# Side-chain changes in a minibinder against a GrpB family protein

The starting design is a 64-residue minibinder with four helices, modelled against a GrpB family protein. Every complex described here is a computed model, and every outcome is a prediction drawn from such models, not a measurement.

Target sequence: MNIEVVPYSSDWAKQFDDLADELRSWLQSVPVVAIEHVGSTAVPGLFAKPVLDVDIIVRREDVNAAITALTAAGYAHEGDLGVTDREAFIAPDQDPVRHVYVGVENTLHVRNHLAVRNTLRQDSELRNRYAQVKRQLASDSEMEMSRYVAGKSEVLQDVLAASDLTAEEKQQIYELNNRP

Starting design: MLETLIEIFETLKQNGYKFGDDYRSAKELAEEFQEYLLDRYDDVDFFFFTRESLIVLIKKYYGF

Folding the sequences together gives this model.
Amino acid sequence: MNIEVVPYSSDWAKQFDDLADELRSWLQSVPVVAIEHVGSTAVPGLFAKPVLDVDIIVRREDVNAAITALTAAGYAHEGDLGVTDREAFIAPDQDPVRHVYVGVENTLHVRNHLAVRNTLRQDSELRNRYAQVKRQLASDSEMEMSRYVAGKSEVLQDVLAASDLTAEEKQQIYELNNRP
Amino acid sequence: MLETLIEIFETLKQNGYKFGDDYRSAKELAEEFQEYLLDRYDDVDFFFFTRESLIVLIKKYYGF
């Protein structure tokens, strides 16, 4: 199996800026707290799948309005899929290829996305380790996705540990990652 | 995650769910479904999927 991981492209930040402007236009009647570029494409210097991850952050009372606006814009609402306070969407096109979410401000999922991004932006040693793990796993033509995710999870736990999340939040994410 | 998915597919097969001609083992089904999840969702989201959410996703994917 070939896993597509490419070097960081500065075009990803430009694509996000254009996407965020478009999303703000569709969401102009919704009180949006923030539109955040998250995931590996949000970290300069980090090898990544060329897929933008976008968190649209709202207050809990505004989630339904955000869903309505995104659906009117052609996004398909996938529901929370068991992740409390996070709604997933399928984009109407692949230009750019993207994952779009509506998340509730200050919830564990949103704080985790931001903490991981921020830690990898600030800590070049962890960033380089994560990039090397991804490149090593992706260069193995016999690599399976399950082994790829497991290898990344070890480094992501170190990133989590170095983040400014509270001890309780770190423990909650650890327990979620290690559920039987 | 893979072990959890294998257990879920074993349970669903025991409960009479069919996955096409259903010649594939629970392990083969779980491996395919994990690849689908990795292609469709951000990889940090895997920390937040529950057994219940995985069952919902599987049933939705296969049209149950």

Binder helix 3 forms the centre of the interface. Its Phe47 rests on target Leu156, Ile173 and Asn177, and its Phe48 on target Val83, Leu108, His109, Asn112 and Leu176. Nearby, binder Asp43 and Asp45 form salt bridges with target Lys152 and Arg86, respectively. Helix 2 sets its Leu38 against target Met145 and Val149, while helix 4 meets the target loop carrying Leu81 and Gly82. Each step mutates the running best, which is replaced only when a variant ranks higher.

## Binder loops and the interface rim

Step 1, Asp22Gly, is predicted to be harmful. This binder loop residue has no stable contact with the target, and the variant cannot be placed with confidence, so contacts do not explain the loss. Glycine may make the loop too flexible.

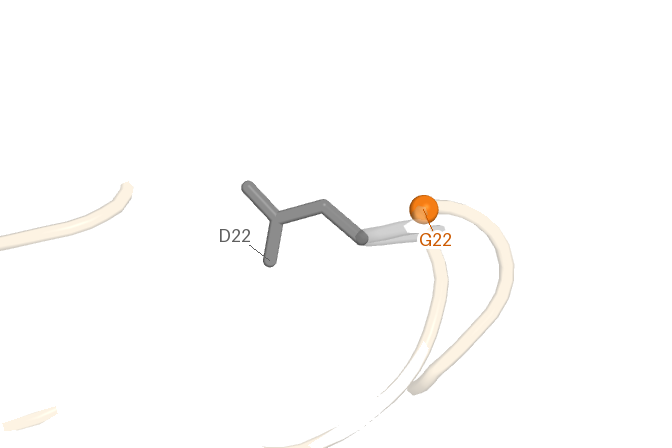
Asp22Gly is overlaid on the earlier pose, with the old side chain gray and the new one orange; target residues, blue in close-ups, are too distant to appear. Here and below, any dashes link polar atoms that lie close in one sampled model; the discussion ignores those that don't recur across predictions.

Step 2, Thr50Ser, is harmless in the prediction. Binder Thr50, in the loop after helix 3, leans on target Arg179, whereas serine, lacking the methyl group, makes no lasting contact. The backbone hydrogen bonds from binder Phe47 and Phe49 to that arginine also disappear, perhaps offset by new helix 3 packing on target Val116 and Ile173.

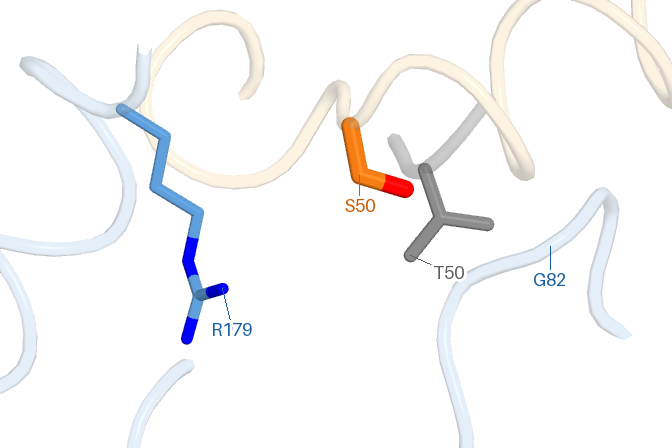
Thr50Ser is shown with target Gly82 and Arg179.

In step 3, Lys60His ranks lower. The helix 4 lysine only grazes target Glu78, and the variant's placement is uncertain. A shorter, mostly neutral histidine may lose a weak attraction to that acid.

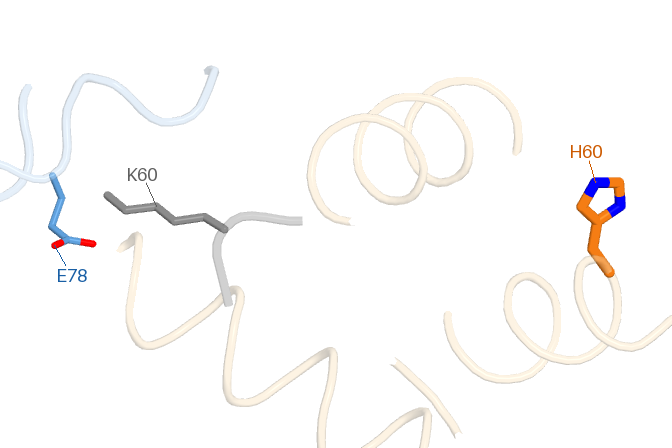
Lys60His is overlaid on the earlier pose beside target Glu78.

## Helices 2 and 3 and their surroundings

Step 4 combines Leu38Asp, Phe47Arg and Ser53Ala, and comes out behind in the prediction. It puts charges at binder positions that packed on largely nonpolar surfaces, and removes the helix 4 hydroxyl that bonded to the backbone of target Leu81. No reliable pose results, and the loss cannot be assigned to one mutation.

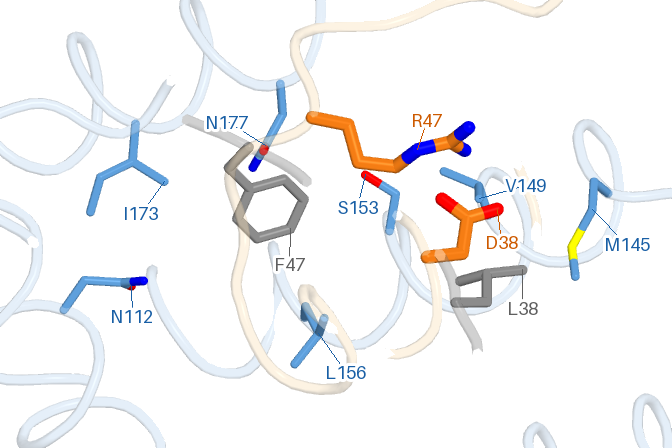
Phe47Arg and Leu38Asp appear with target residues including Met145, Val149, Leu156 and Ile173.

With Leu2Phe, Asp39Leu and Lys60Thr, the step 5 variant is less likely to bind, by the model. Binder Leu2 in helix 1 lay against target Ser146, binder Asp39 in helix 2 skimmed target Lys49 and His99, and binder Lys60 brushed target Glu78. The new arrangement is unresolved, though removing charges near opposite ones plausibly contributes.

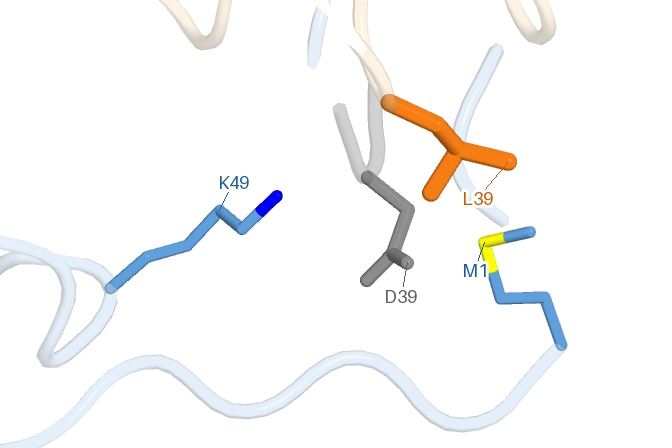
Asp39Leu is shown near target Met1 and Lys49.

Step 6, Phe48Ile, leaves the predicted ranking about level. Of the broad target patch under the ring, isoleucine retains only Asn112, and the backbone bonds to target Arg179 are lost. Binder Val44 and Val56 gain contacts with target Val116 and Gly82, respectively, which may compensate. Phenylalanine stays in the running best.

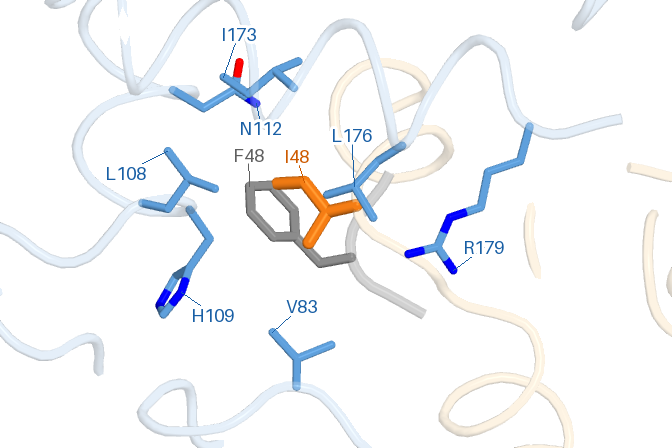
Phe48Ile is drawn among target residues including Leu108, His109, Asn112 and Leu176.

The predicted effect of Leu38Glu, step 7, is strongly negative. The leucine covered target Met145 and Val149 while its backbone bonded to target Lys49, and the glutamate variant finds no dependable pose. Its carboxylate may sit poorly against that nonpolar surface.

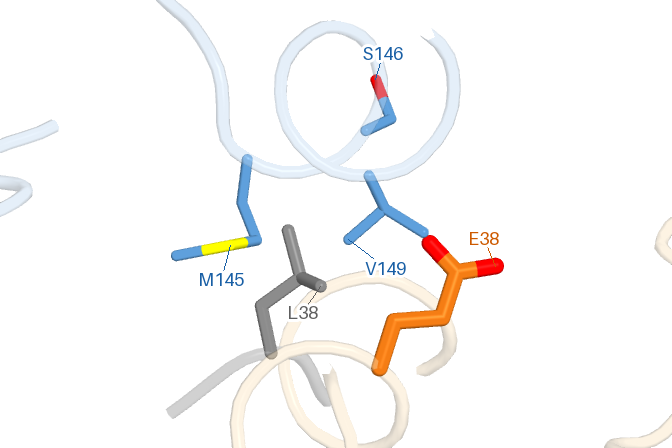
Leu38Glu is shown with target Met145, Ser146 and Val149.

Step 8, Thr4Gln, is predicted to be neutral. The helix 1 threonine scarcely reaches target Pro180 and glutamine holds no persistent contact, so this polar exchange has little to disturb.

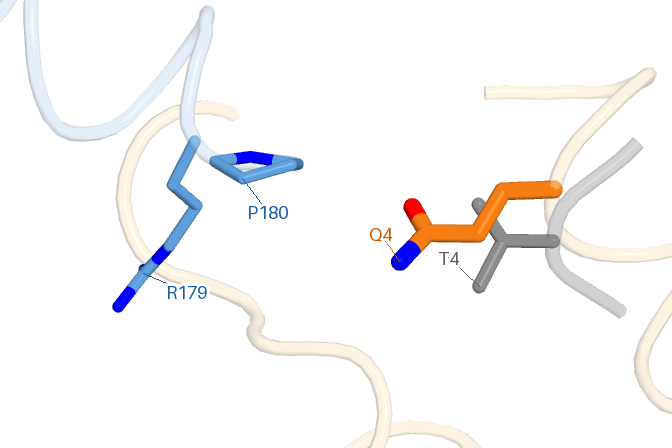
Thr4Gln appears beside target Arg179 and Pro180.

Step 9 introduces Tyr41Ser, Phe48Trp and Ser53Trp, and ranks lower. It removes a binder loop ring that rested on target Leu81, enlarges the ring facing target Leu108 and Leu176, and replaces a small hydrogen-bonding residue beside target Gly82 with a bulky one. Lost packing and crowding are both possible, but the model offers no trustworthy pose to distinguish them.

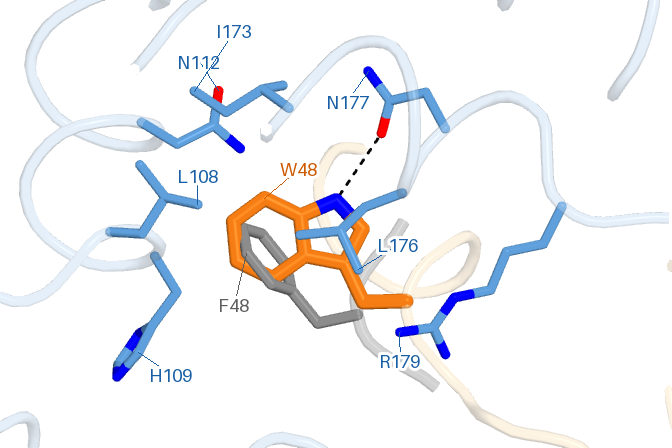
Phe48Trp is drawn with target residues including Leu108, His109, Ile173 and Leu176.

## The target's Leu81 loop and helical face

In step 10, Leu57Lys comes out far ahead in the prediction. The helix 4 leucine simply packed against target Leu81; lysine keeps that packing and adds a hydrogen bond to the same residue's backbone. Its hydrocarbon stem and terminal amine appear to suit a loop offering both a nonpolar side chain and a carbonyl. Elsewhere, binder Gln34 and Tyr41 gain hydrogen bonds to target Ser146 and Lys49, respectively, while packing on target Val83 and the bond from binder Phe47 to target Arg179 are lost. This variant becomes the running best.

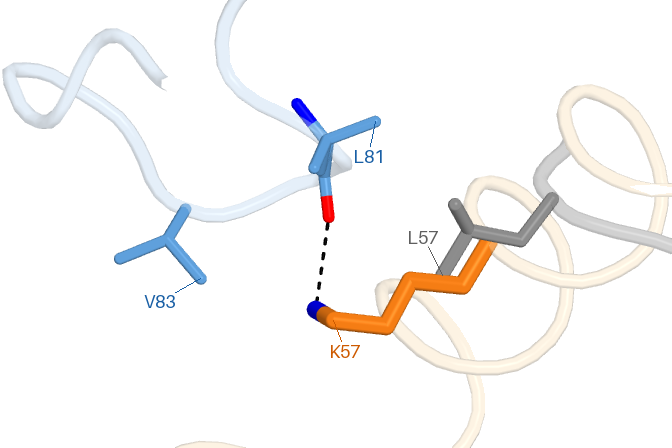
Leu57Lys is shown with target Leu81 and Val83.

Step 11, comprising Leu38Asp, Phe47Arg and Lys57Ile, is predicted to be very harmful. Isoleucine cannot make lysine's hydrogen bond to target Leu81, and charges replace the nonpolar groups facing target Met145 and Leu156. The complex is too uncertain to show new contacts, and the effects cannot be separated.

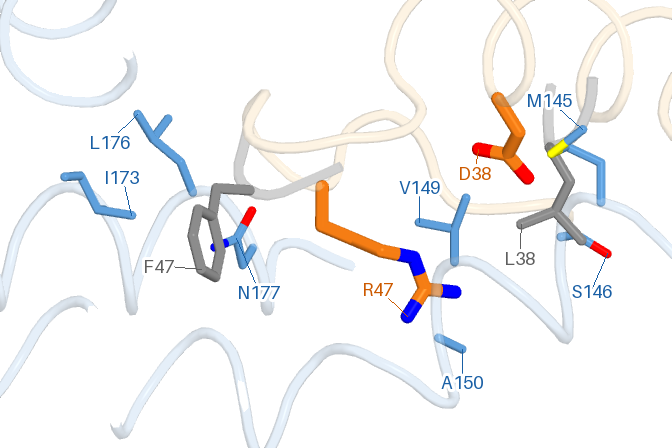
Phe47Arg and Leu38Asp appear with target residues including Met145, Val149, Ile173 and Asn177.

Glu35Tyr, Tyr41Phe and Phe47Arg together rank lower in step 12. Binder Tyr35 keeps contact with target Met145 and bonds to the backbone of target Asn2, while binder Phe41 reaches target Leu81. Binder Arg47 retains most of the ring's contacts and bonds to the backbone of target Leu156. However, hydrogen bonds from binder Gln34 to target Ser146 and from binder Asp42 to target Ser40 disappear. Those losses, or the cost of a charge among nonpolar residues, may outweigh the gains.

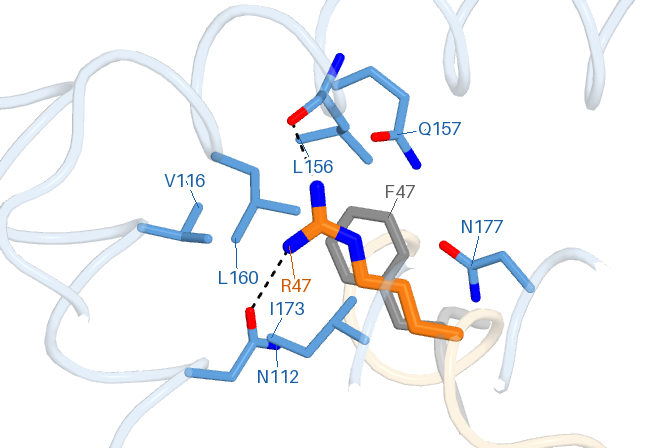
Phe47Arg is drawn among target residues including Leu156, Gln157, Ile173 and Asn177.

Step 13, Glu35Ser, is predicted to be harmless and is not carried forward. The helix 2 glutamate lies against target Met145, which serine hardly reaches, suggesting that neither this contact nor the charge matters much.

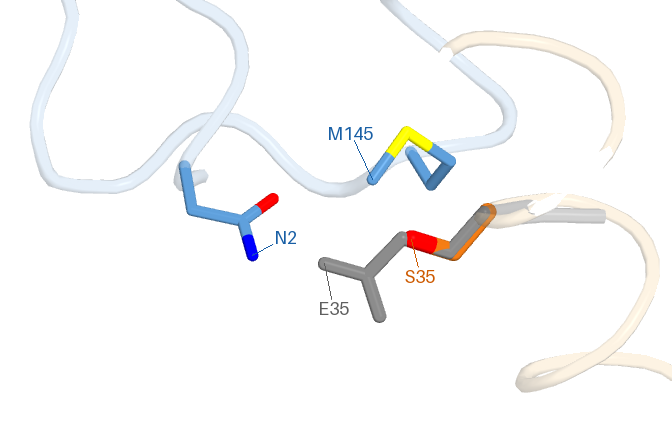
Glu35Ser is shown with target Asn2 and Met145.

## The surfaces around target Lys49, Leu156 and Leu81

Step 14 brings Gln34Leu, Leu38Tyr and Asp42His, with a negative predicted effect. Binder Leu34 still touches target Met145 and Ser146 but cannot make glutamine's hydrogen bond. Binder Tyr38 trades target Ile3 and Val149 for packing on Lys49 and Tyr148. In the following loop, binder His42 removes a like-charge pairing with target Asp53 but gives up hydrogen bonds to target Ser40. The lost polar contacts may matter more than those gained elsewhere, at target Phe89 and His99.

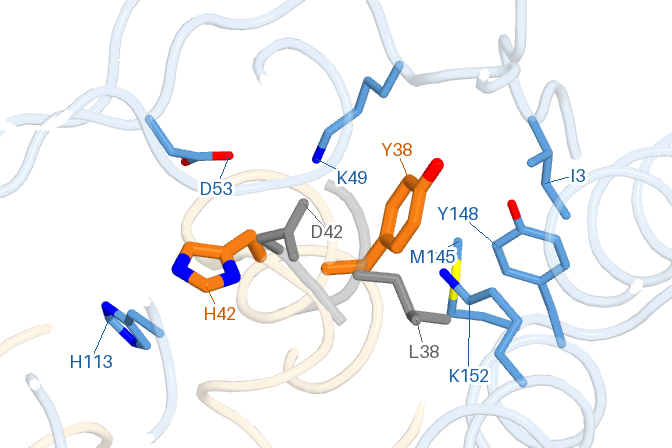
Leu38Tyr and Asp42His appear with target residues including Lys49, Asp53, Met145 and Tyr148.

In step 15, Arg40Thr, Val44Ile and Phe47Leu make the design much less likely to bind, by the model. Binder Arg40, in helix 2, formed a salt bridge with target Glu78, bonded to target Tyr101 and lay against target His99; threonine keeps only a backbone bond to that histidine. Binder Ile44 still meets target His113 and Val116, and binder Leu47 loses only target Gln157. The arginine is therefore the likeliest cause, although it is not tested alone.

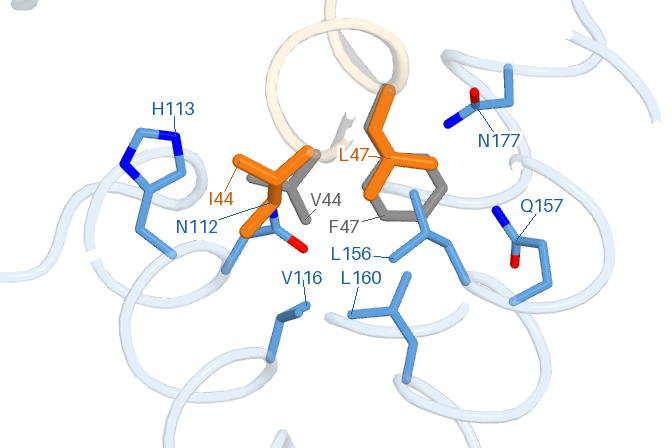
Phe47Leu and Val44Ile are drawn with target residues including His113, Val116, Leu156 and Asn177.

Step 16 joins Phe46Leu, Phe48Ala and Glu52Trp, and falls far behind in the prediction. Helix 3 loses the rings that covered target Val149 and the patch around target Leu108 and Leu176, while helix 4 loses the acid that paired with target Arg179. No convincing pose emerges, plausibly because so much is removed at once.

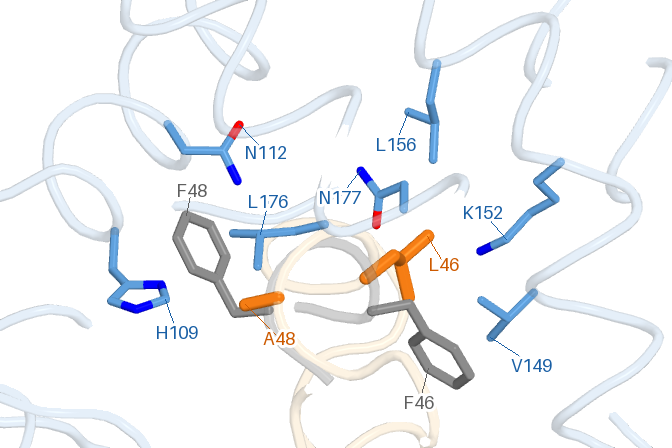
Phe48Ala and Phe46Leu appear with target residues including His109, Asn112, Val149 and Leu176.

Step 17 combines Gln34Met, Leu38Asp and Tyr41Phe, and is predicted to be helpful. Binder Asp38 keeps the backbone bond to target Lys49 and forms salt bridges with target Lys49 and Lys152. It leaves target Val149, which binder Met34 now covers along with Met145 and Ser146, at the cost of glutamine's hydrogen bond. Binder Phe41 exchanges a backbone bond to target Lys49 for packing on target Leu81 and Tyr101. All three mutations enter the running best, and none can be credited alone.

Leu38Asp also appeared in steps 4 and 11, both times with Phe47Arg and without binder Met34 or Lys57. Together with Leu38Glu, this suggests that an acid here depends on its context, and perhaps on its length.

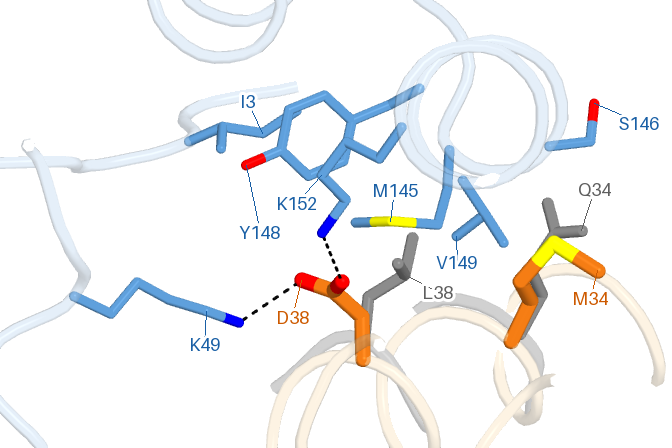
Leu38Asp and Gln34Met are shown with target residues including Lys49, Met145, Val149 and Lys152.

Step 18, Lys57Leu, ranks far lower. Restoring leucine removes the amine that bonded to the backbone of target Leu81, and the model no longer places the binder reliably. This mirrors step 10, supporting the lysine's value in a second background.

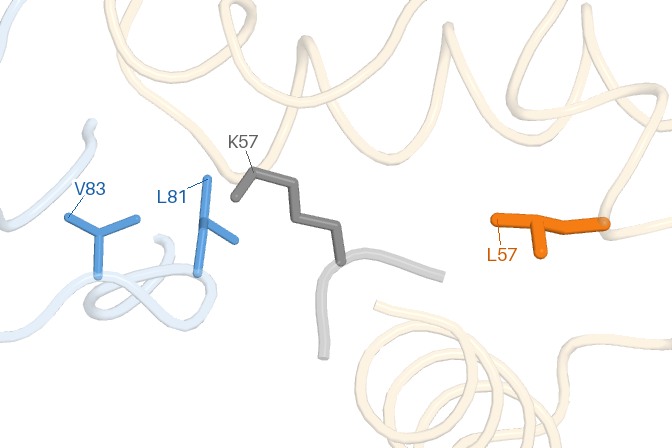
Lys57Leu is overlaid on the earlier pose beside target Leu81 and Val83.

## The interface as a whole

The best design overall is that of step 17, carrying Gln34Met, Leu38Asp, Tyr41Phe and Leu57Lys. It ranks far above the start, and its interface is predicted with confidence.

Final design: MLETLIEIFETLKQNGYKFGDDYRSAKELAEEFMEYLDDRFDDVDFFFFTRESLIVKIKKYYGF

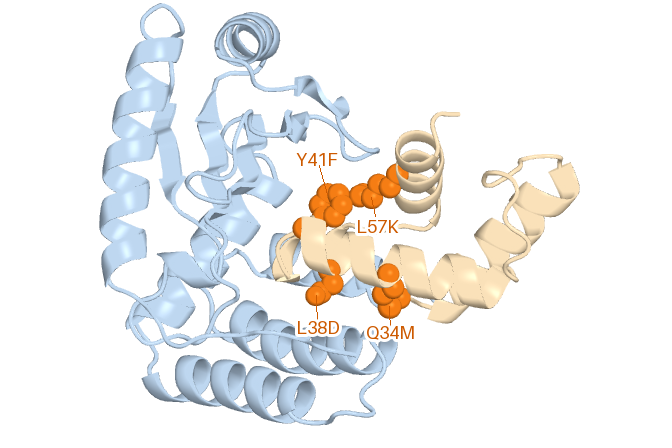
The final complex is shown with the target pale blue, the binder pale orange and the side chains that differ from the start as orange spheres.

The predictions most clearly favor lysine at binder position 57, where it both packs against target Leu81 and bonds to its backbone. They also favor keeping the nonpolar face of helix 3, with binder Val44, Phe46, Phe47 and Phe48 against the target helices, although isoleucine is tolerated at 48. Binder Asp43 and Asp45 pair with target Lys152 and Arg86 but are never varied.

On evidence from combined mutations, the predictions favor binder Arg40 facing target Glu78, an aromatic ring at binder position 41, and a short acid at 38 reaching target Lys49 and Lys152, accompanied by binder Met34 over target Val149. Binder positions 4, 35 and 50 accept the polar replacements tried singly. The predictions disfavor glycine at binder position 22, histidine at 60, glutamate alone at 38 and leucine at 57, along with combinations that put arginine at 47 or strip the rings from helix 3.